The target is a group 1 truncated hemoglobin from Pseudomonadota.

Target sequence: MTTLFEKIGGQASVNAAIDPFYRRVLGDPYVSRFFEGVDMVKQAEKQRTFLTMAFGGPHNYSGLDMRKGHKHLVHEMGLNGTHFDHILAHLRSTLAGLGVGEALIAEVVAVAESTRADVLDL

Starting nanobody, numbered sequentially along the chain: QVQLQESGGGLVQPGGSLRLSCAASGSLFSDSDMGWYRQDPGKGRELVALITSRGKLDYAGSVKGRFTISRDNAKNTVYLEMSSLKPEDTAVYYCNALYWPNKKYFKNFWGQGTQVTVSS

The predicted pose of the binder on its target:
Amino acid sequence: MTTLFEKIGGQASVNAAIDPFYRRVLGDPYVSRFFEGVDMVKQAEKQRTFLTMAFGGPHNYSGLDMRKGHKHLVHEMGLNGTHFDHILAHLRSTLAGLGVGEALIAEVVAVAESTRADVLDL
Amino acid sequence: QVQLQESGGGLVQPGGSLRLSCAASGSLFSDSDMGWYRQDPGKGRELVALITSRGKLDYAGSVKGRFTISRDNAKNTVYLEMSSLKPEDTAVYYCNALYWPNKKYFKNFWGQGTQVTVSS
Repeated sequence: MTTLFEKIGGQASVNAAIDPFYRRVLGDPYVSRFFEGVDMVKQAEKQRTFLTMAFGGPHNYSGLDMRKGHKHLVHEMGLNGTHFDHILAHLRSTLAGLGVGEALIAEVVAVAESTRADVLDL
Repeated sequence: QVQLQESGGGLVQPGGSLRLSCAASGSLFSDSDMGWYRQDPGKGRELVALITSRGKLDYAGSVKGRFTISRDNAKNTVYLEMSSLKPEDTAVYYCNALYWPNKKYFKNFWGQGTQVTVSS
């Protein structure tokens, strides 16, 4: 059976998605404030890891590390479920812009959705 | 300090064409990814088209083949050529500059918006 990662084009597709995803996120006034003052070169590496996981690829996902990395955003900057929804919408639109089919987009978004509790410290 | 000045909006019939322009200050422009976003009343802004400082393009699926973004670095201006306009394209269109004064940190700048109305 072909994996999600293989179906979507593997690491090459992850790499192609990084920049257009970030440009959509940073162009969204609702969520862009969470990235002000952040070293975006370093942040892109973290995003590659996350997108690799969401695309069904090899990863070292740690719910505790995800939670630790977002804890100040939740408790000091007000990160909430609505912001998470905006990020998922940008992931969907990025994949659509790259020509990924709706069924595969739904699978990727479902994997990303599974991290919600860890990201939002729920 | 940074100003984005949009022009070119208006009323047009279905199937018609418009060109939007957005002028920015010089050093801001050369270090910015420039984009057009649109917003319906009561909704969030959505990307329409984006052109990076190096010329790479990104379009919303709904406008591919109908809209063309371009930049003129000598005039510090970004353009959106809109053709085959549909009533669904009716929105306020905002110019955005995603400015990278260095490789690590960004700043967002927005224009005031220009209305595009596509109506019979």

Every binding outcome here is computed from a predicted structure, and nothing is measured.

## Design 1: neighbouring aromatics

In the binder's CDR3, Y105 lies against target G37, V38 and D39, and F106 against target L26, S32, F35 and E36. What does Y105->W + F106->Y do?

Predicted binding is much weaker, and the nanobody has no reliable placement on the target. The larger rings may crowd this patch, though their effects cannot be separated. The starting sequence remains the working design.

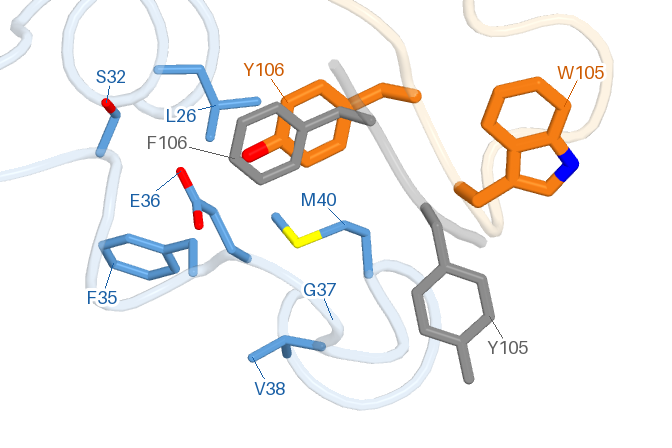
Binder Y105->W + F106->Y near target L26, F35 and G37, with old side chains gray, new ones orange and target residues blue. Throughout, dashed lines are the polar contacts of just the one model drawn; the description keeps to bonds found in a majority of the models.

## Design 2: two isoleucines

Binder L98 touches target R23 and L26, sharing the latter with binder F106. How does L98->I + F106->I fare?

It makes predicted binding far weaker, with no dependable complex to inspect. Both positions stay hydrophobic, which suggests that shape matters too: a beta-branched side chain fills space differently from leucine or a flat ring.

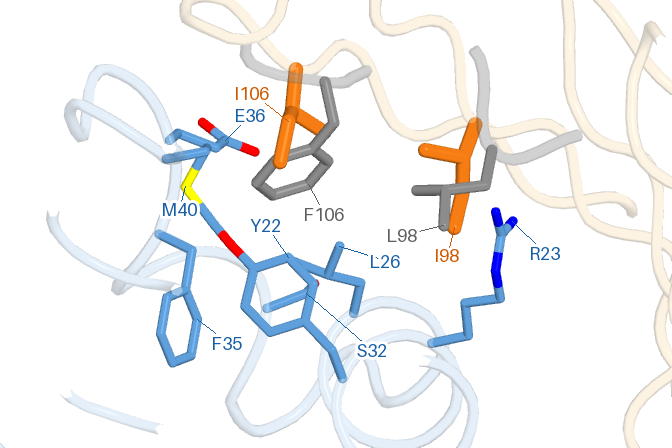
Binder L98->I + F106->I beside target R23, L26 and F35.

## Design 3: both ends of CDR3

Binder L98 rests on target R23 and L26, while binder N108 hydrogen-bonds to the backbone of that same leucine. What follows from L98->S + N108->R?

Much weaker predicted binding follows, and the binding geometry becomes uncertain. Serine probably gives up hydrophobic packing, while arginine may be too long to reproduce the hydrogen bond.

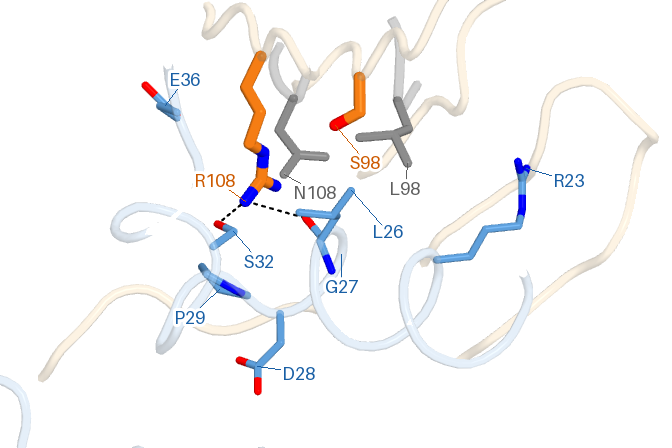
Binder L98->S + N108->R with target R23, L26 and G27.

## Design 4: moving a charge

Binder D58, in CDR2, forms a salt bridge with target R24, and binder L98 contacts target R23 and L26. What is the effect of D58->L + L98->E?

Predicted binding is far weaker, and no convincing arrangement emerges. Removing an acid from the salt bridge could be costly, as could placing one beside the target's nonpolar L26.

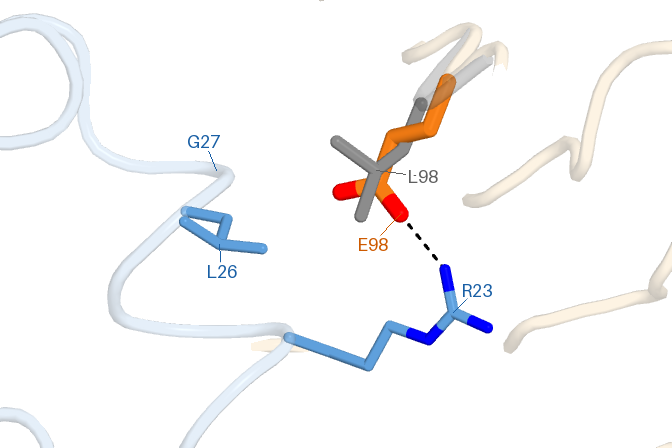
Binder L98->E near target R23, L26 and G27.

## Design 5: glutamine and lysine

Binder L50, in CDR2, leans on target R23, whereas P101 in CDR3 has no stable target partner. What happens with L50->Q + P101->K?

Predicted binding is stronger, and both mutations enter the working design. Binder Q50 still lies against target R23, and binder K101 makes no lasting contact. A polar amide may suit the charged arginine better than leucine does, but an indirect effect of replacing proline is also possible.

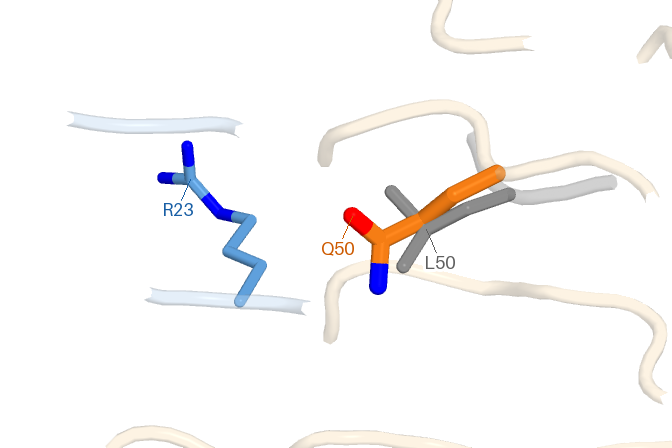
Binder L50->Q beside target R23.

## Design 6: valine and serine

Binder D58 pairs with target R24, and binder F106 covers target L26, S32, F35 and E36. Where does D58->V + F106->S lead?

It leads to much weaker predicted binding, without a trustworthy pose. Valine cannot form a salt bridge and serine cannot fill a ring's space, so two anchors are probably lost together.

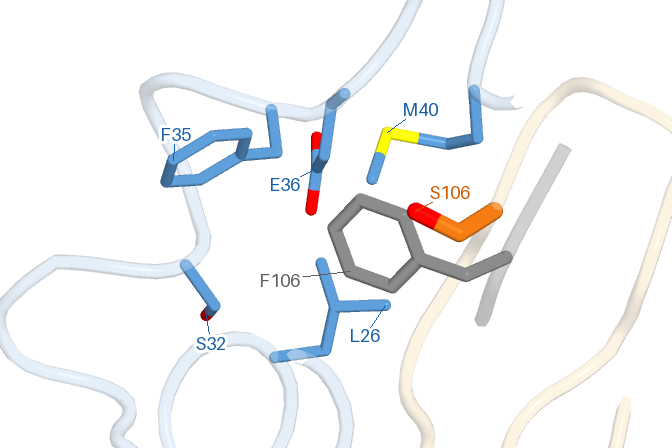
Binder F106->S among target L26, S32, F35 and E36.

## Design 7: tryptophan and arginine

Binder D58 bridges to target R24. Binder K104 bridges to target D39 and shares a backbone hydrogen bond with target M40. How does D58->W + K104->R compare?

Predicted binding comes out far weaker, and the new contacts are unresolved. Arginine keeps the positive charge, so the bulky, neutral tryptophan is a plausible cause, although either mutation could contribute.

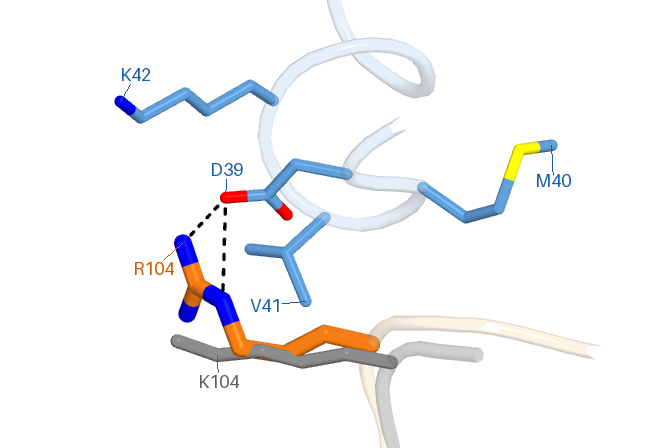
Binder K104->R near target D39, M40 and V41.

## Design 8: close relatives in CDR2

Binder T52 only grazes target R23, while binder D58 holds target R24. What comes of T52->S + D58->E?

Here predicted binding is weaker. Binder S52 has no persistent contact, but E58 keeps the salt bridge and reaches target P20, and binder K56 gains a bridge to target D19. These contacts do not readily explain the decline, and they show that an extra salt bridge need not mean a better design.

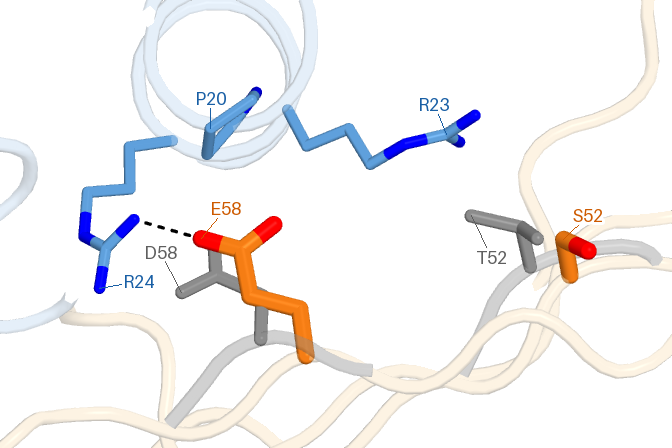
Binder T52->S + D58->E with target P20, R23 and R24.

## Design 9: threonine and glycine

Binder D58 and K104 pair with target R24 and D39, respectively. What does D58->T + K104->G bring?

It brings much weaker predicted binding and no well-defined complex. Neither replacement is charged, so losing both salt bridges is a likely reason. Glycine may also loosen the backbone that meets target M40.

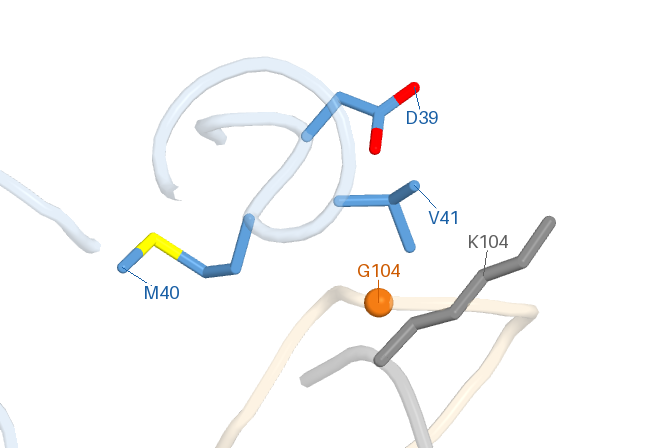
Binder K104->G beside target D39, M40 and V41.

## Design 10: asparagine and arginine

Binder D58 offsets the charge of target R24, and binder F106 nestles against target L26, S32, F35 and E36. How does D58->N + F106->R turn out?

Predicted binding is far weaker, with the nanobody's position left uncertain. Asparagine has aspartate's shape without its charge, while arginine may sit poorly against the target's leucine and phenylalanine.

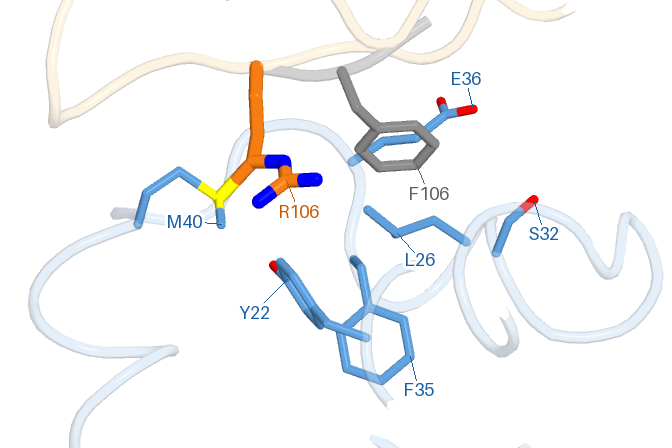
Binder F106->R among target L26, S32, F35 and E36.

## Design 11: two aspartates

Binder D33, in CDR1, forms a salt bridge with target R23, as binder D58 does with target R24. What results from D33->S + D58->G?

The result is much weaker predicted binding, and no reliable pose is found. The target's adjacent arginines both lose their acidic partners, which probably removes much of the attraction to this helix.

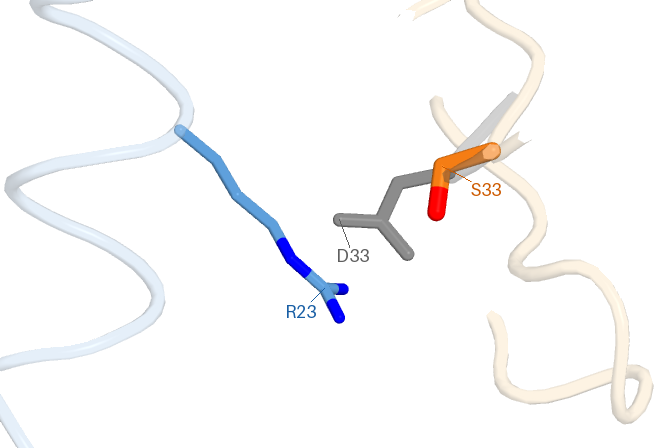
Binder D33->S next to target R23.

## Design 12: tyrosine and isoleucine

Binder F106 contacts target L26, S32, F35 and E36, and binder N108 bonds to the backbone of target L26. What happens with F106->Y + N108->I?

Predicted binding becomes weaker. Binder Y106 retains most of the packing and hydrogen-bonds to the backbone of target S32, but binder I108 merely brushes target L26 and G27. The lost asparagine bond may outweigh the new one. Tyrosine can fit in this model, though neither design containing Y106 shows a benefit.

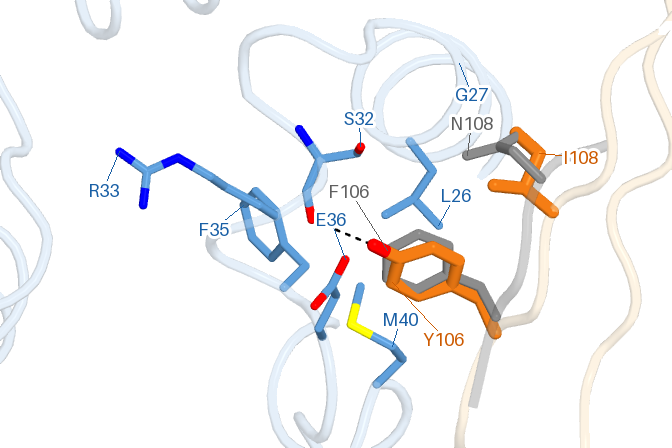
Binder F106->Y + N108->I near target L26, G27, S32 and F35.

## Design 13: CDR1 and CDR2

Neither L28 in the binder's CDR1 nor K56 in its CDR2 touches the target consistently. What does L28->I + K56->G do?

It gives stronger predicted binding, so the working design takes both mutations. Neither new residue makes a steady contact, and binder D33 loses its salt bridge with target R23. The contacts do not explain the gain; a change in loop shape is one possibility.

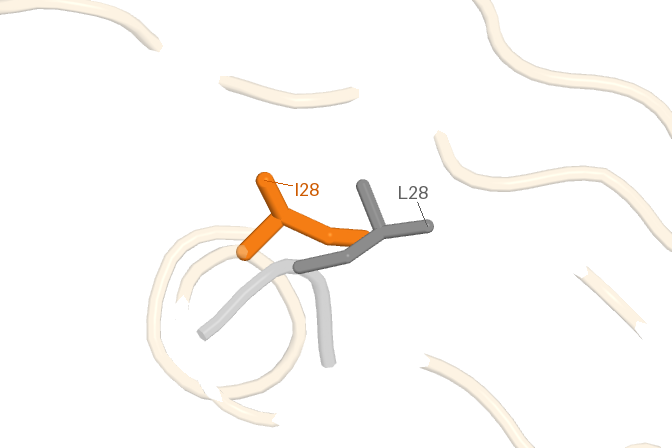
Binder L28->I, with no target residue near enough to be drawn.

## Design 14: ring sizes in CDR3

Binder L98 meets target R23 and L26, and binder W100 spans target Y22, L26 and M40. How does L98->W + W100->Y fare?

Predicted binding is much weaker, and the complex cannot be placed with confidence. Tryptophan may crowd position 98, while tyrosine may cover too little at 100. Every replacement of L98 has fared badly, though always alongside another mutation.

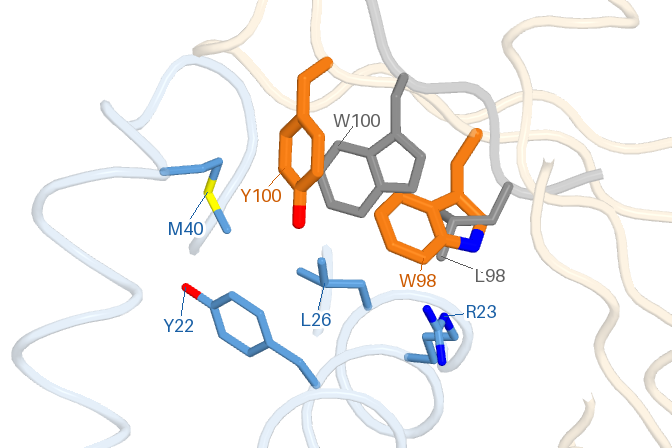
Binder L98->W + W100->Y against target Y22, R23, L26 and M40.

## Design 15: phenylalanine and isoleucine

In CDR2, binder T52 now rests against target R23, and binder Y59 skims target R24 and G97. What follows from T52->F + Y59->I?

Stronger predicted binding follows, and this becomes the working design. Binder F52 spreads across target D19, P20 and R23, while binder I59 stays marginal. Binder D33 regains its bridge to target R23, binder D58 reaches target P20, and binder Q50 loses a hydrogen bond to target R23. Broader coverage of the helix is a plausible reason, but neither mutation is tested alone.

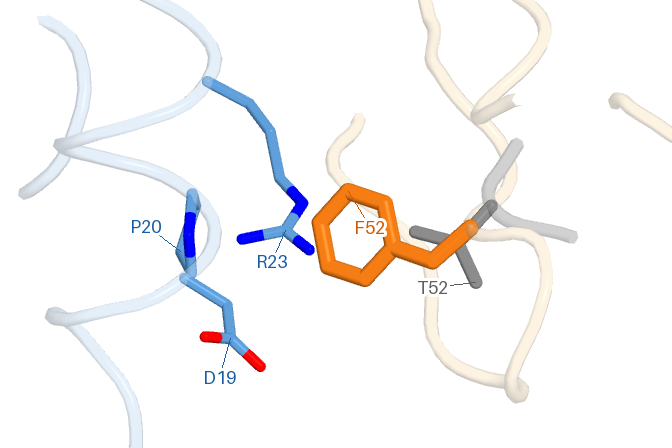
Binder T52->F beside target D19, P20 and R23.

## Design 16: positions 50 and 59

Binder Q50 now makes only glancing contact with target R23, as does binder I59 with target R24 and G97. What is the effect of restoring the starting residues through Q50->L + I59->Y?

Predicted binding turns far weaker. Binder L50 packs against target R23 and binder Y59 remains peripheral, so the contacts offer little explanation. A preference for glutamine at 50 would agree with design 5, and one for isoleucine at 59 with design 15. Keeping F52 is not enough to preserve the gain.

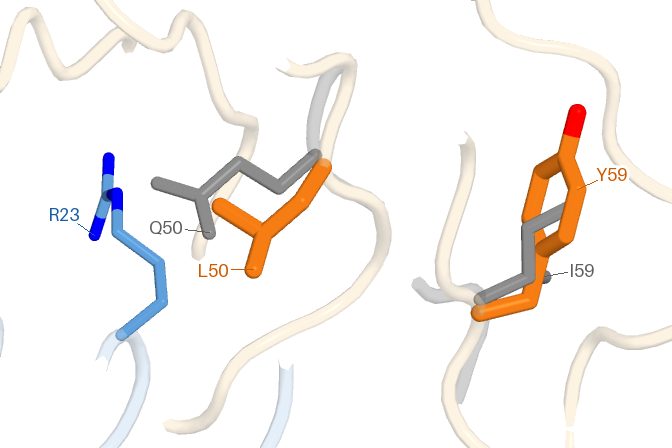
Binder Q50->L + I59->Y with target R23.

## Design 17: leucine and alanine

Binder F106 sits on target L26, S32, F35 and E36, and binder N108 hydrogen-bonds to target L26. Where does F106->L + N108->A lead?

Much weaker predicted binding is the outcome, with no credible docking arrangement. Leucine may not match the ring's broad surface, and alanine's side chain cannot make the hydrogen bond.

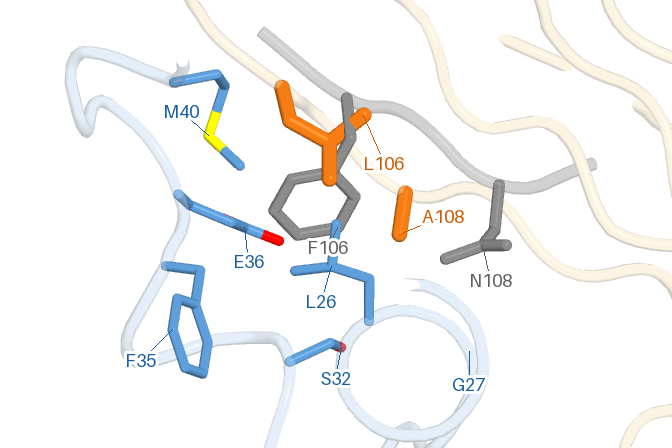
Binder F106->L + N108->A near target L26, S32, F35 and E36.

## Design 18: phenylalanine and proline

Binder Y105 lines target G37, V38 and D39, while binder N108 holds the backbone of target L26. How does Y105->F + N108->P compare?

Predicted binding is weaker, so the working design stands. Binder F105 only grazes target G37 and V38, binder P108 has no stable contact, and binder K104 loses its bridge to target D39. The missing hydroxyl or proline's rigid backbone may shift the loop.

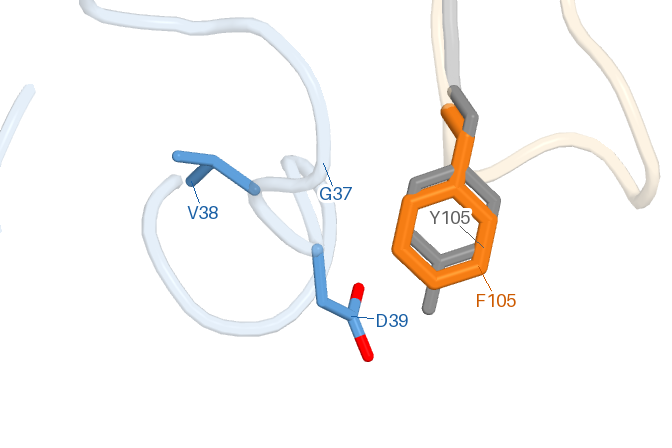
Binder Y105->F beside target G37, V38 and D39.

## What the predictions favor

The best overall is design 15, whose predicted binding is much stronger than the start's and whose interface is modelled with confidence. It carries L28->I + L50->Q + T52->F + K56->G + Y59->I + P101->K.

Its sequence: QVQLQESGGGLVQPGGSLRLSCAASGSIFSDSDMGWYRQDPGKGRELVAQIFSRGGLDIAGSVKGRFTISRDNAKNTVYLEMSSLKPEDTAVYYCNALYWKNKKYFKNFWGQGTQVTVSS

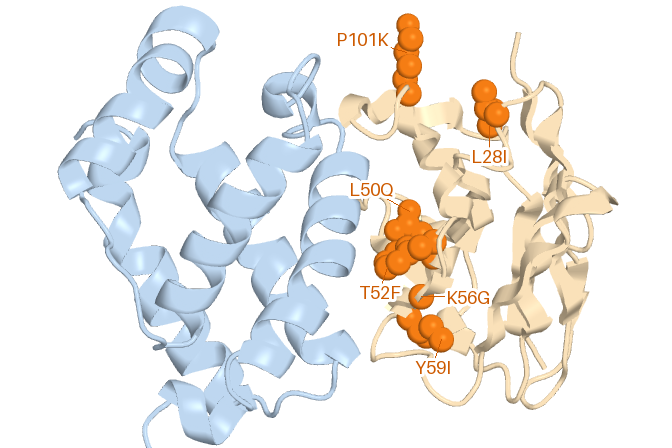
The whole final complex, with the target pale blue, the binder pale orange and side chains that differ from the start as orange spheres.

The predictions favor acids facing the target's paired arginines: binder D33 for target R23, and binder D58 for target R24. Of the designs that replace D58, only the one with glutamate keeps a reliable pose. Nearby, they favor an aromatic F52 over target D19, P20 and R23, in the company of binder Q50 and I59. The framework adds L47 against target R24 and K64 bonded to the backbone of target G97.

In CDR3, they favor the original hydrophobic shapes of L98, W100 and F106 around target L26, with the amide of binder N108 bonded to its backbone. Binder K104 supplies a positive charge for target D39, and binder Y105 lays a ring along target G37 to D39.

The predictions argue against neutralizing the binder's salt bridges, reshaping its hydrophobic cluster or adding charge to it, and removing the amide at 108. All the gains come from positions with little or no initial target contact. Because mutations always come in pairs, each single-position preference remains an inference.